Student: The target is an immunity protein 35 domain-containing protein from Hyphomicrobiales, or possibly one domain of it: MDFDKAAALATAWVDILFEGEARIVREATIAKPYGWIFFYQSAEFLDDGNPSAQLVGNAPIIVNRDTCELRVTGVAKPLEHYLAEYEKTFPPISLQRTPQLPTW

The starting binder is a nanobody: EVQLVESGGGLVQPGGSLRLSCAASGFTFNYYWISWVRQAPGKGLEWIGRILNGVIFDYNPSLKSLVTISRDNSKNTLYLQMNSLRAEDTATYYCARAEGDGSDWFSDPDDLDYWGQGTTVTVSS

The two are predicted to dock like this:
Amino acid sequence: MDFDKAAALATAWVDILFEGEARIVREATIAKPYGWIFFYQSAEFLDDGNPSAQLVGNAPIIVNRDTCELRVTGVAKPLEHYLAEYEKTFPPISLQRTPQLPTW
Amino acid sequence: EVQLVESGGGLVQPGGSLRLSCAASGFTFNYYWISWVRQAPGKGLEWIGRILNGVIFDYNPSLKSLVTISRDNSKNTLYLQMNSLRAEDTATYYCARAEGDGSDWFSDPDDLDYWGQGTTVTVSS
């Protein structure tokens, strides 16, 4: 899948789970050889800056460009930890592919 | 090399506000929790909160109403905004990076592996 389809999948997931009250933070998107990591936060916090509206535990999600799988990471550990664990499932040569940059 | 440099400390009056900065370099800033921690004179370390990629936040519940952690989207710099400062907020303030195999115990400074030099805040009338 290309970025546009991955972004649509991630947006739909966020909209459904948070009933339209959360939004993807586009500039925080990370591109990887295997897909993208999407971040999201409360729309109220993003628009108005109200600290009490911040989501907590809003783990970033991975969308795989080949399998179309959406996988939820975690917040207890650094993102590096979750990415390293996920990346162990790939042959090293596949991790050398050129990432497709986000085209928001 | 991993570097964290705090700035913005100084003398403020009770009830005042202050914003501290942490400039980060030498690592992929967006992949790590960066924490703010403080140490009052003669006291132990107190964890304030942490931020990941400018989007994910955790706070010490006892300090949540007093502080806000934020990031400059155009820089590898994060901020600690402190409001309604009191004499007990006098401390040296540090930013620090968590290493990858930490627990979900976000209040444990022993899980932090890289520290800045600190910036001192004195709240005095």
């Amino acid at each position: 899948m290309d970025f546009d389809k991955a972004a649509a999948l991630a947006t739909a997931w966020v909209d459904i789970l948070f009933e339209g009250e959360a939004r993807i933070v586009r500039e925080a998107t990370i591109a990887k050889p295997y897909g993208w990591i999407f971040f999201y936060q409360s729309a109220e916090f993003l628009d108005d800056g109200n600290p009490s509206a911040q989501l907590v535990g809003n783990a970033p999600i991975i969308v795989n460009r080949d399998t179309c799988e959406l996988r939820v990471t975690g917040v207890a550990k650094p993102l590096e930890h979750y990415l390293a664990e996920y990346e162990k499932t790939f042959p090293p040569i596949s991790l050398q592919r050129t990432p497709q940059l986000p085209t928001w | 090399e991993v570097q964290l440099v705090e700035s913005g400390g100084g003398l403020v009056q009770p009830g005042g506000s202050l914003r501290l900065s942490c400039a980060a370099s030498g690592f992929t800033f967006n992949y790590y929790w960066i924490s703010w921690v403080r140490q009052a004179p003669g006291k132990g370390l107190e964890w304030i909160g942490r931020i990941l990629n400018g989007v994910i936040f955790d706070y010490n519940p006892s300090l949540k109403s007093l502080v806000t952690i934020s990031r400059d989207n155009s820089k590898n710099t994060l901020y600690l905004q402190m409001n309604s400062l009191r004499a007990e907020d006098t401390a040296t303030y540090y930013c620090a990076r968590a290493e990858g195999d930490g627990s979900d115990w976000f209040s444990d400074p022993d899980d932090l592996d890289y520290w800045g030099q600190g910036t001192t805040v004195t709240v005095s009338s």

Where does it sit?

Tutor: On a site that includes the target's strand around Phe39 and its loop and helix from Val75 to Glu80. Numbering is sequential along each chain, not an antibody scheme. All structures and outcomes here are computed predictions, not measurements.

Student: What does the first candidate, Tyr31Leu in CDR1, do?

Tutor: The modelled interaction gets much stronger, making this the running best. Tyrosine touches target Ile30 and hydrogen-bonds to Lys32. Leucine gives those up, keeps the backbone hydrogen bonds with target Leu79 and Glu80, and nestles against both, suggesting that a smaller aliphatic side chain fits better.

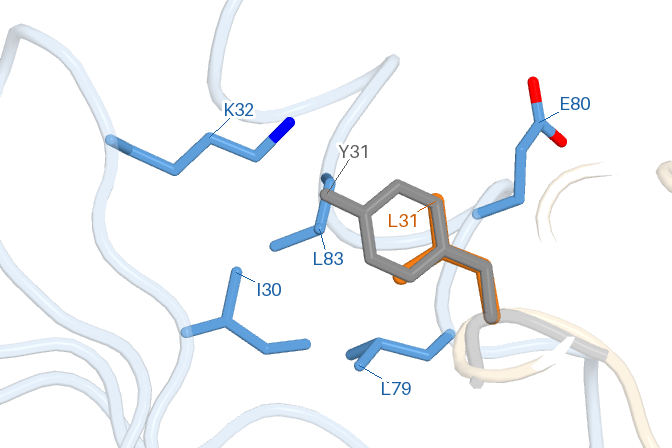
Tyr31Leu near target Ile30, Lys32, Leu79 and Glu80, with the old side chain gray, the new orange and the target blue. Only one of the repeated predictions is pictured each time, with dashes for its possible hydrogen bonds; the text follows the consensus of the predictions, so the two can differ.

Student: And Trp33Tyr, in the same loop?

Tutor: Predicted strength is about the same, so it is not kept. Tryptophan hydrogen-bonds to the target backbone at Val75 and Lys77. Tyrosine keeps only the Val75 bond but adds packing against Lys77 and Pro78, perhaps an even trade.

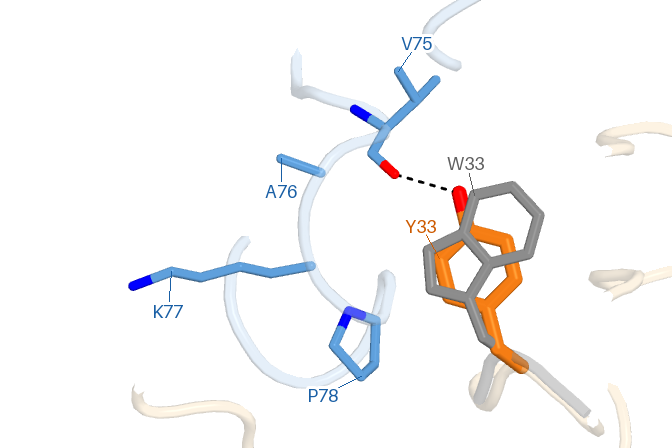
Trp33Tyr beside target Val75, Lys77 and Pro78.

Student: What about Asn30Arg/Ala98Asp/Ser107Gly?

Tutor: The modelled interaction becomes much weaker, with no reliable placement of the binder. Asn30 in CDR1 only grazes target Ile30 and Leu79, and the two CDR3 positions have no lasting contacts, so the old interface offers little explanation.

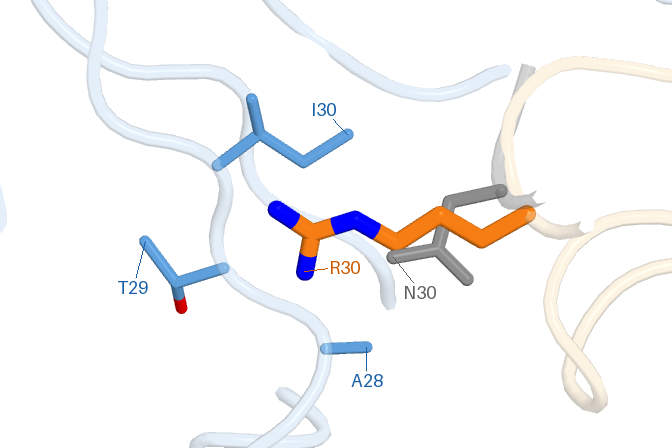
Asn30Arg near target Ala28, Thr29 and Ile30.

Student: How does Phe57Ile in CDR2 fare?

Tutor: It greatly weakens the predicted interaction. Isoleucine still meets target Phe45 and Gln54, even adding a backbone hydrogen bond to Gln54. No lost partner explains this, though a flat ring may cover Phe45 better than a branched chain.

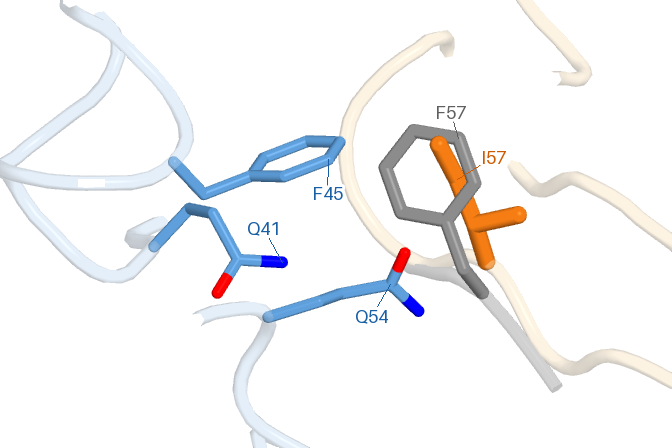
Phe57Ile beside target Phe45 and Gln54.

Student: And Asn53Phe/Ile56Leu/Trp105Tyr?

Tutor: Modelled binding is far weaker, and the pose uncertain. In CDR2, Asn53 hydrogen-bonds to the target's Ala28 backbone, which a phenylalanine side chain cannot do. But Ile56 also rests on target Phe39, Asn58 and Pro60, and CDR3's Trp105 on Pro78, so any of the three could contribute.

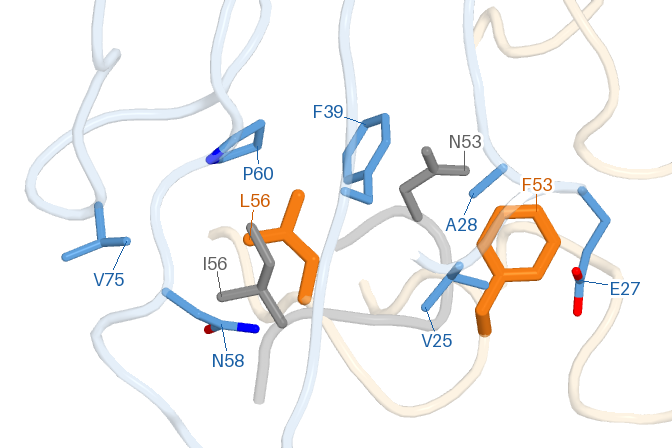
Asn53Phe/Ile56Leu near target Ala28, Phe39 and Pro60.

Student: What happens with Leu31Tyr/Leu52Trp/Asn53Leu?

Tutor: The predicted interaction weakens sharply, leaving no dependable pose. This undoes the helpful Leu31, enlarges Leu52 where it meets target Phe39 and Leu79, and removes Asn53's hydrogen-bonding amide. Their effects cannot be separated.

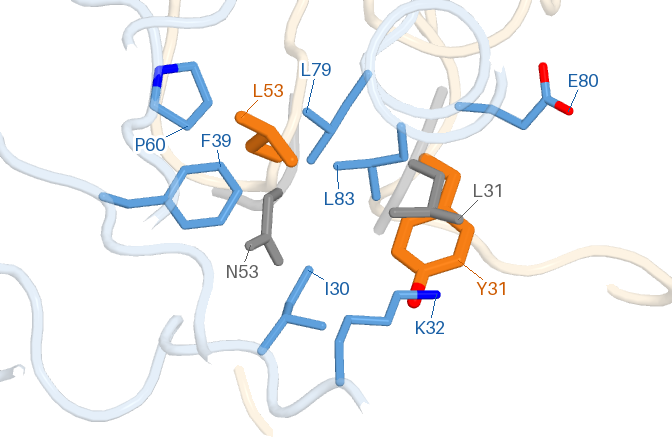
Leu31Tyr/Asn53Leu near target Ile30, Phe39 and Leu79.

Student: And Trp33Ile/Val55Phe/Ile56Phe?

Tutor: Much weaker in the model, with the binder's position unresolved. Isoleucine cannot make Trp33's side-chain hydrogen bonds. Val55 lies against target Val25, Phe39 and Tyr40, with Ile56 alongside, so two new rings may overcrowd that patch.

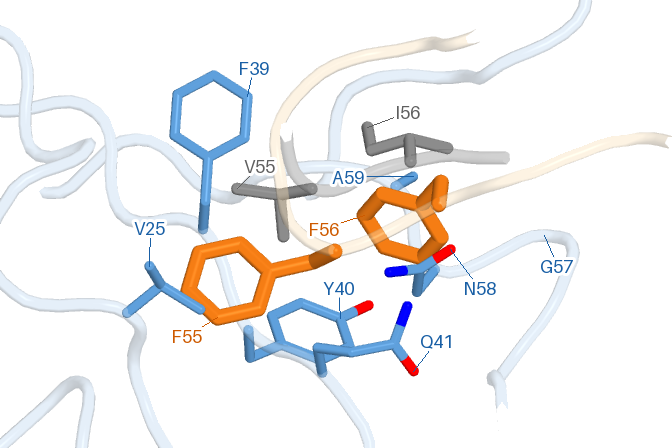
Val55Phe/Ile56Phe near target Val25, Phe39 and Tyr40.

Student: What does Asn30Arg do alone?

Tutor: It makes the modelled interaction much weaker, and no trustworthy pose emerges. It could therefore account for the earlier loss with Ala98Asp/Ser107Gly. Asn30's light contacts don't reveal why; arginine's length or positive charge may be unwelcome.

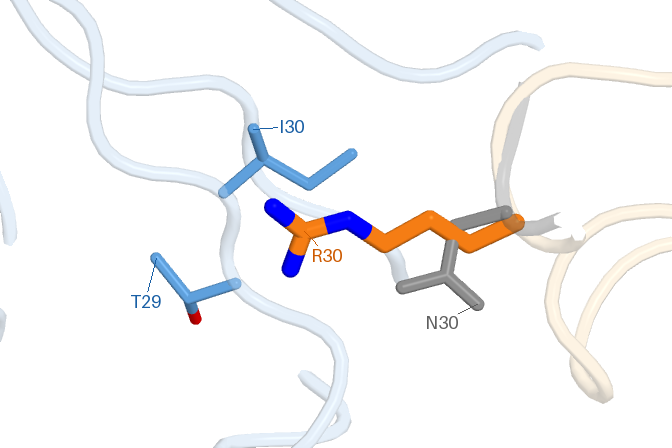
Asn30Arg beside target Thr29 and Ile30.

Student: What about Thr28Asp/Trp33Tyr/Ala98Asp?

Tutor: The predicted interaction grows much stronger, and all three join Leu31 in the running best. Position 28 makes no lasting contact before or after, Asp98 now brushes target Pro78, and Tyr33 repeats its earlier trade. Binder Arg50 gains a hydrogen bond to the target's Ala76 backbone. Since Trp33Tyr alone changes little, one or both aspartates probably matter, possibly together with tyrosine.

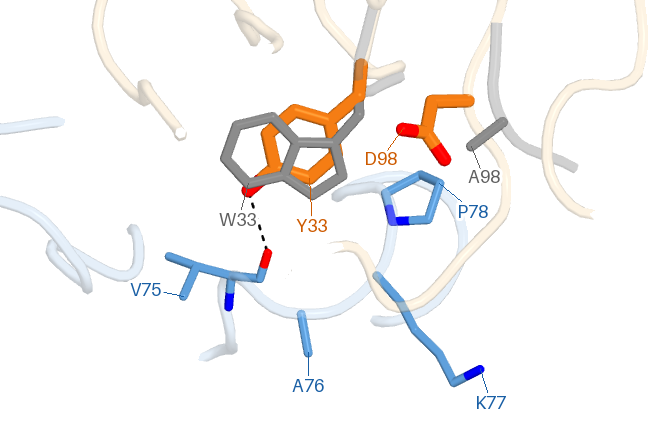
Trp33Tyr/Ala98Asp beside target Val75 through Pro78.

Student: And Ser103Leu in CDR3?

Tutor: Modelled strength holds about level, and serine stays. It only skims target Ala76, while leucine finds no steady partner, so the added hydrophobic surface apparently goes unused.

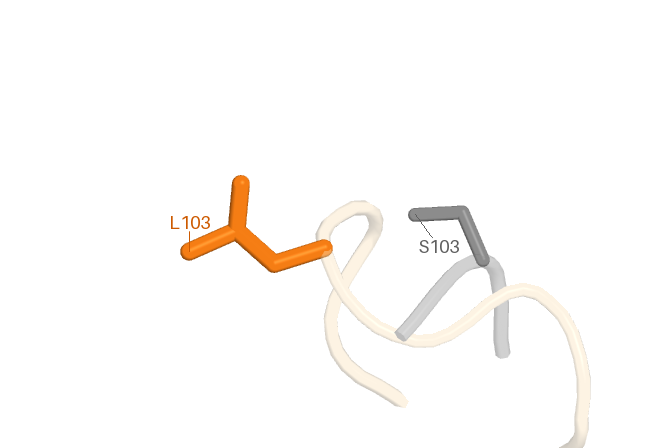
Ser103Leu, with no target residue close enough to draw.

Student: How about Arg50Lys in CDR2?

Tutor: The modelled interaction gets weaker. Arginine hydrogen-bonds to the target backbone at Val75 and Ala76, and lysine loses both bonds. The charge is unchanged, so arginine's reach and multiple hydrogen-bond donors seem to be what counts.

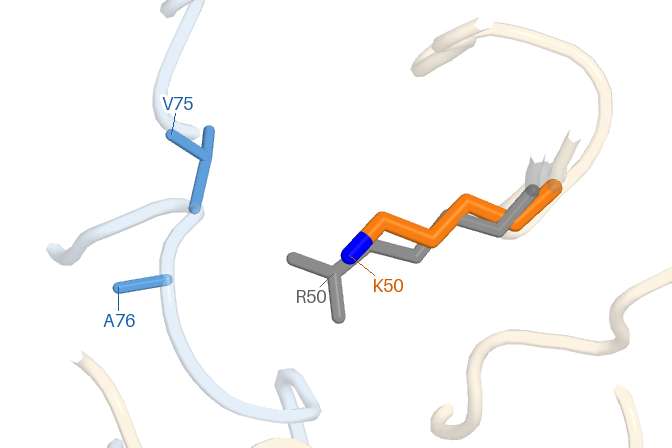
Arg50Lys beside target Val75 and Ala76.

Student: And Asn53Met?

Tutor: Predicted binding is much weaker, with no settled pose. Asparagine touches target Phe39 while bonding to the Ala28 backbone. Methionine is longer and has no side-chain donor, which suggests this spot needs a short polar group.

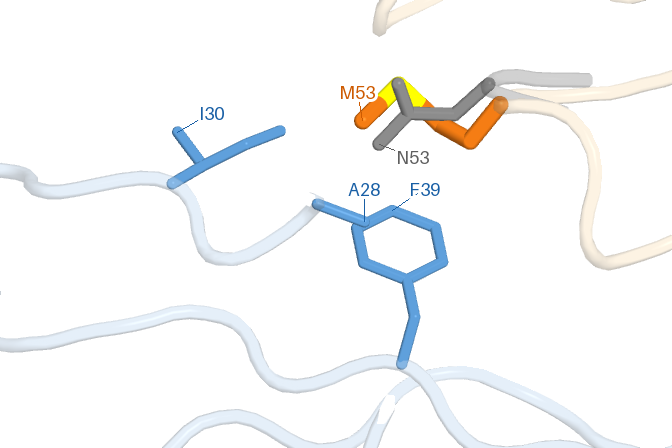
Asn53Met near target Ala28, Ile30 and Phe39.

Student: What comes of Tyr33Phe/Ile56Val/Glu99Asp?

Tutor: A far weaker modelled interaction. Lacking the hydroxyl, Phe33 loses the bond to target Val75, and its packing against Lys77 and Pro78 goes too. Val56 keeps isoleucine's partners, and position 99 grazes Pro78 either way. Tyr33Phe is the likeliest cause, but is not isolated.

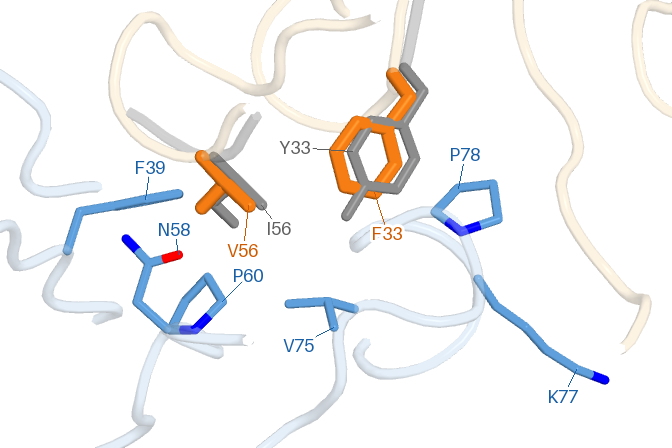
Tyr33Phe/Ile56Val near target Phe39, Val75 and Pro78.

Student: And Phe57Tyr/Asp98Glu/Gly100Leu?

Tutor: The predicted interaction is essentially unchanged, so the running best stands. Tyr57 retains target Phe45 and Gln54. In CDR3, Glu98 settles against target Pro78, Leu100 reaches Pro78 and Glu80, and Asp104 gains a salt bridge with Lys77. Extra contacts need not bring a net gain.

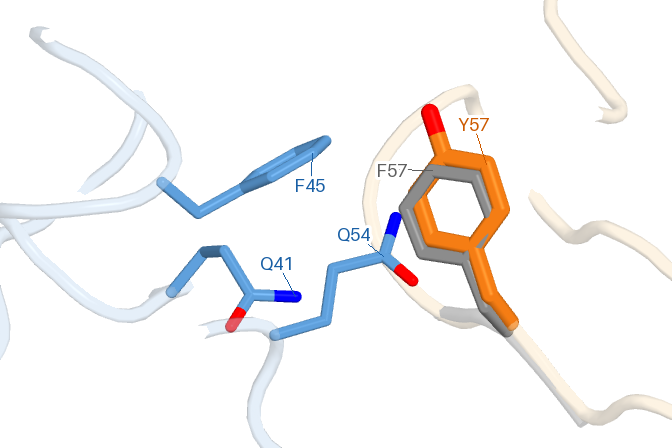
Phe57Tyr beside target Phe45 and Gln54.

Student: What about Leu52Met/Asn53Glu/Phe57His?

Tutor: Modelled binding weakens greatly, and the binder cannot be placed reliably. Three CDR2 contacts change together: Leu52 against target Phe39, Pro78 and Leu79, Asn53 at Ala28, and Phe57 against Phe45. Glutamate cannot donate asparagine's hydrogen bond, which may be part of the cost.

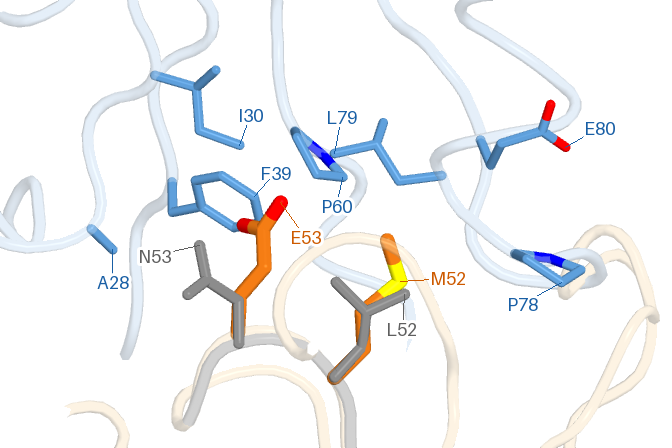
Leu52Met/Asn53Glu near target Ala28, Phe39 and Leu79.

Student: And Leu31Ile/Tyr33Trp/Asp98Ala?

Tutor: This candidate's predicted interaction is weaker. Ile31 keeps leucine's contacts and Trp33 regains its bond to target Lys77, but binder Arg50 loses Ala76, Leu52 loses Pro78 and Ile56 loses Val75. Tyr33 and Asp98 may help seat those residues, though Ile31 could also matter.

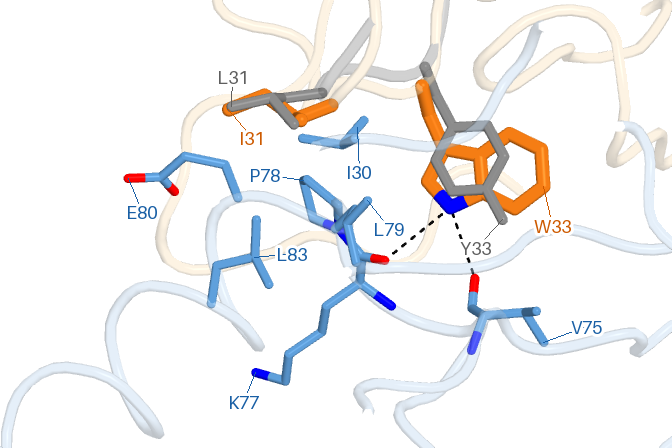
Leu31Ile/Tyr33Trp near target Val75, Lys77, Leu79 and Glu80.

Student: How does Val55Met in CDR2 fare?

Tutor: The modelled interaction gets much weaker. Backbone hydrogen bonds to target Gln41 and Asn58 survive, but packing shifts from Phe39 and Tyr40 to Gln41, and binder Leu52 loses Phe39 and Pro78. The longer side chain probably cannot sit where compact valine does.

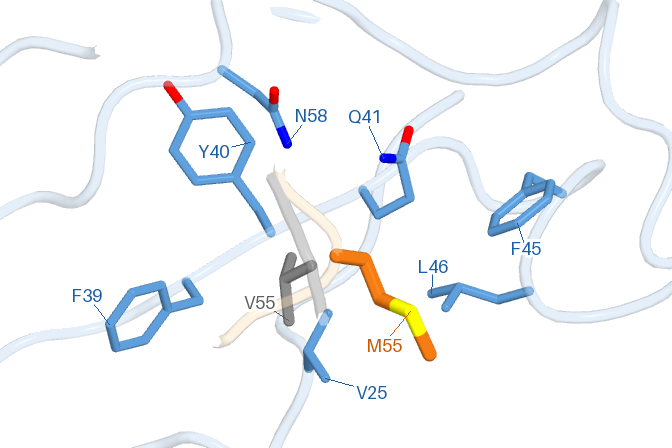
Val55Met near target Val25, Phe39, Tyr40 and Gln41.

Student: Which design is best overall?

Tutor: Thr28Asp/Tyr31Leu/Trp33Tyr/Ala98Asp, predicted to interact much more strongly than the start: EVQLVESGGGLVQPGGSLRLSCAASGFDFNLYYISWVRQAPGKGLEWIGRILNGVIFDYNPSLKSLVTISRDNSKNTLYLQMNSLRAEDTATYYCARDEGDGSDWFSDPDDLDYWGQGTTVTVSS

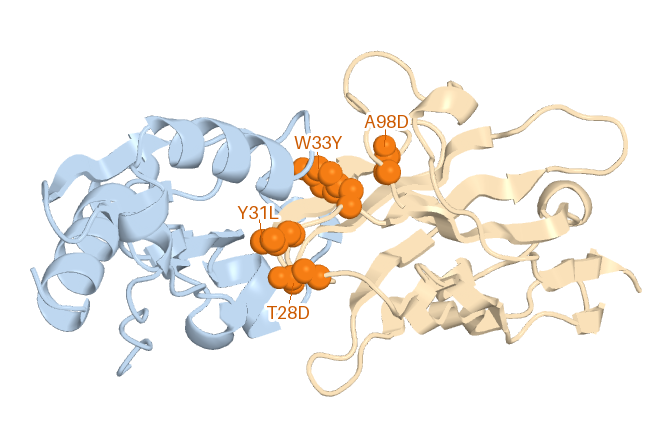
The final complex, target pale blue and binder pale orange, with the mutated side chains as orange spheres.

Student: So what does this target want from a binder?

Tutor: Around target Phe39, the predictions favor aliphatic Leu52, Val55 and Ile56, with Asn53's short amide bonding to the target backbone. Against target Phe45, they favor phenylalanine, or perhaps tyrosine, at binder position 57. Along target Val75 to Glu80, they favor Leu31 for packing and Tyr33 and Arg50 as hydrogen-bond donors, accompanied by Asp28 and Asp98, whose separate roles are unresolved. They argue against arginine at binder position 30, lysine at 50, replacing Asn53, enlarging Val55 or removing the ring at 57, and probably against losing the donor at 33.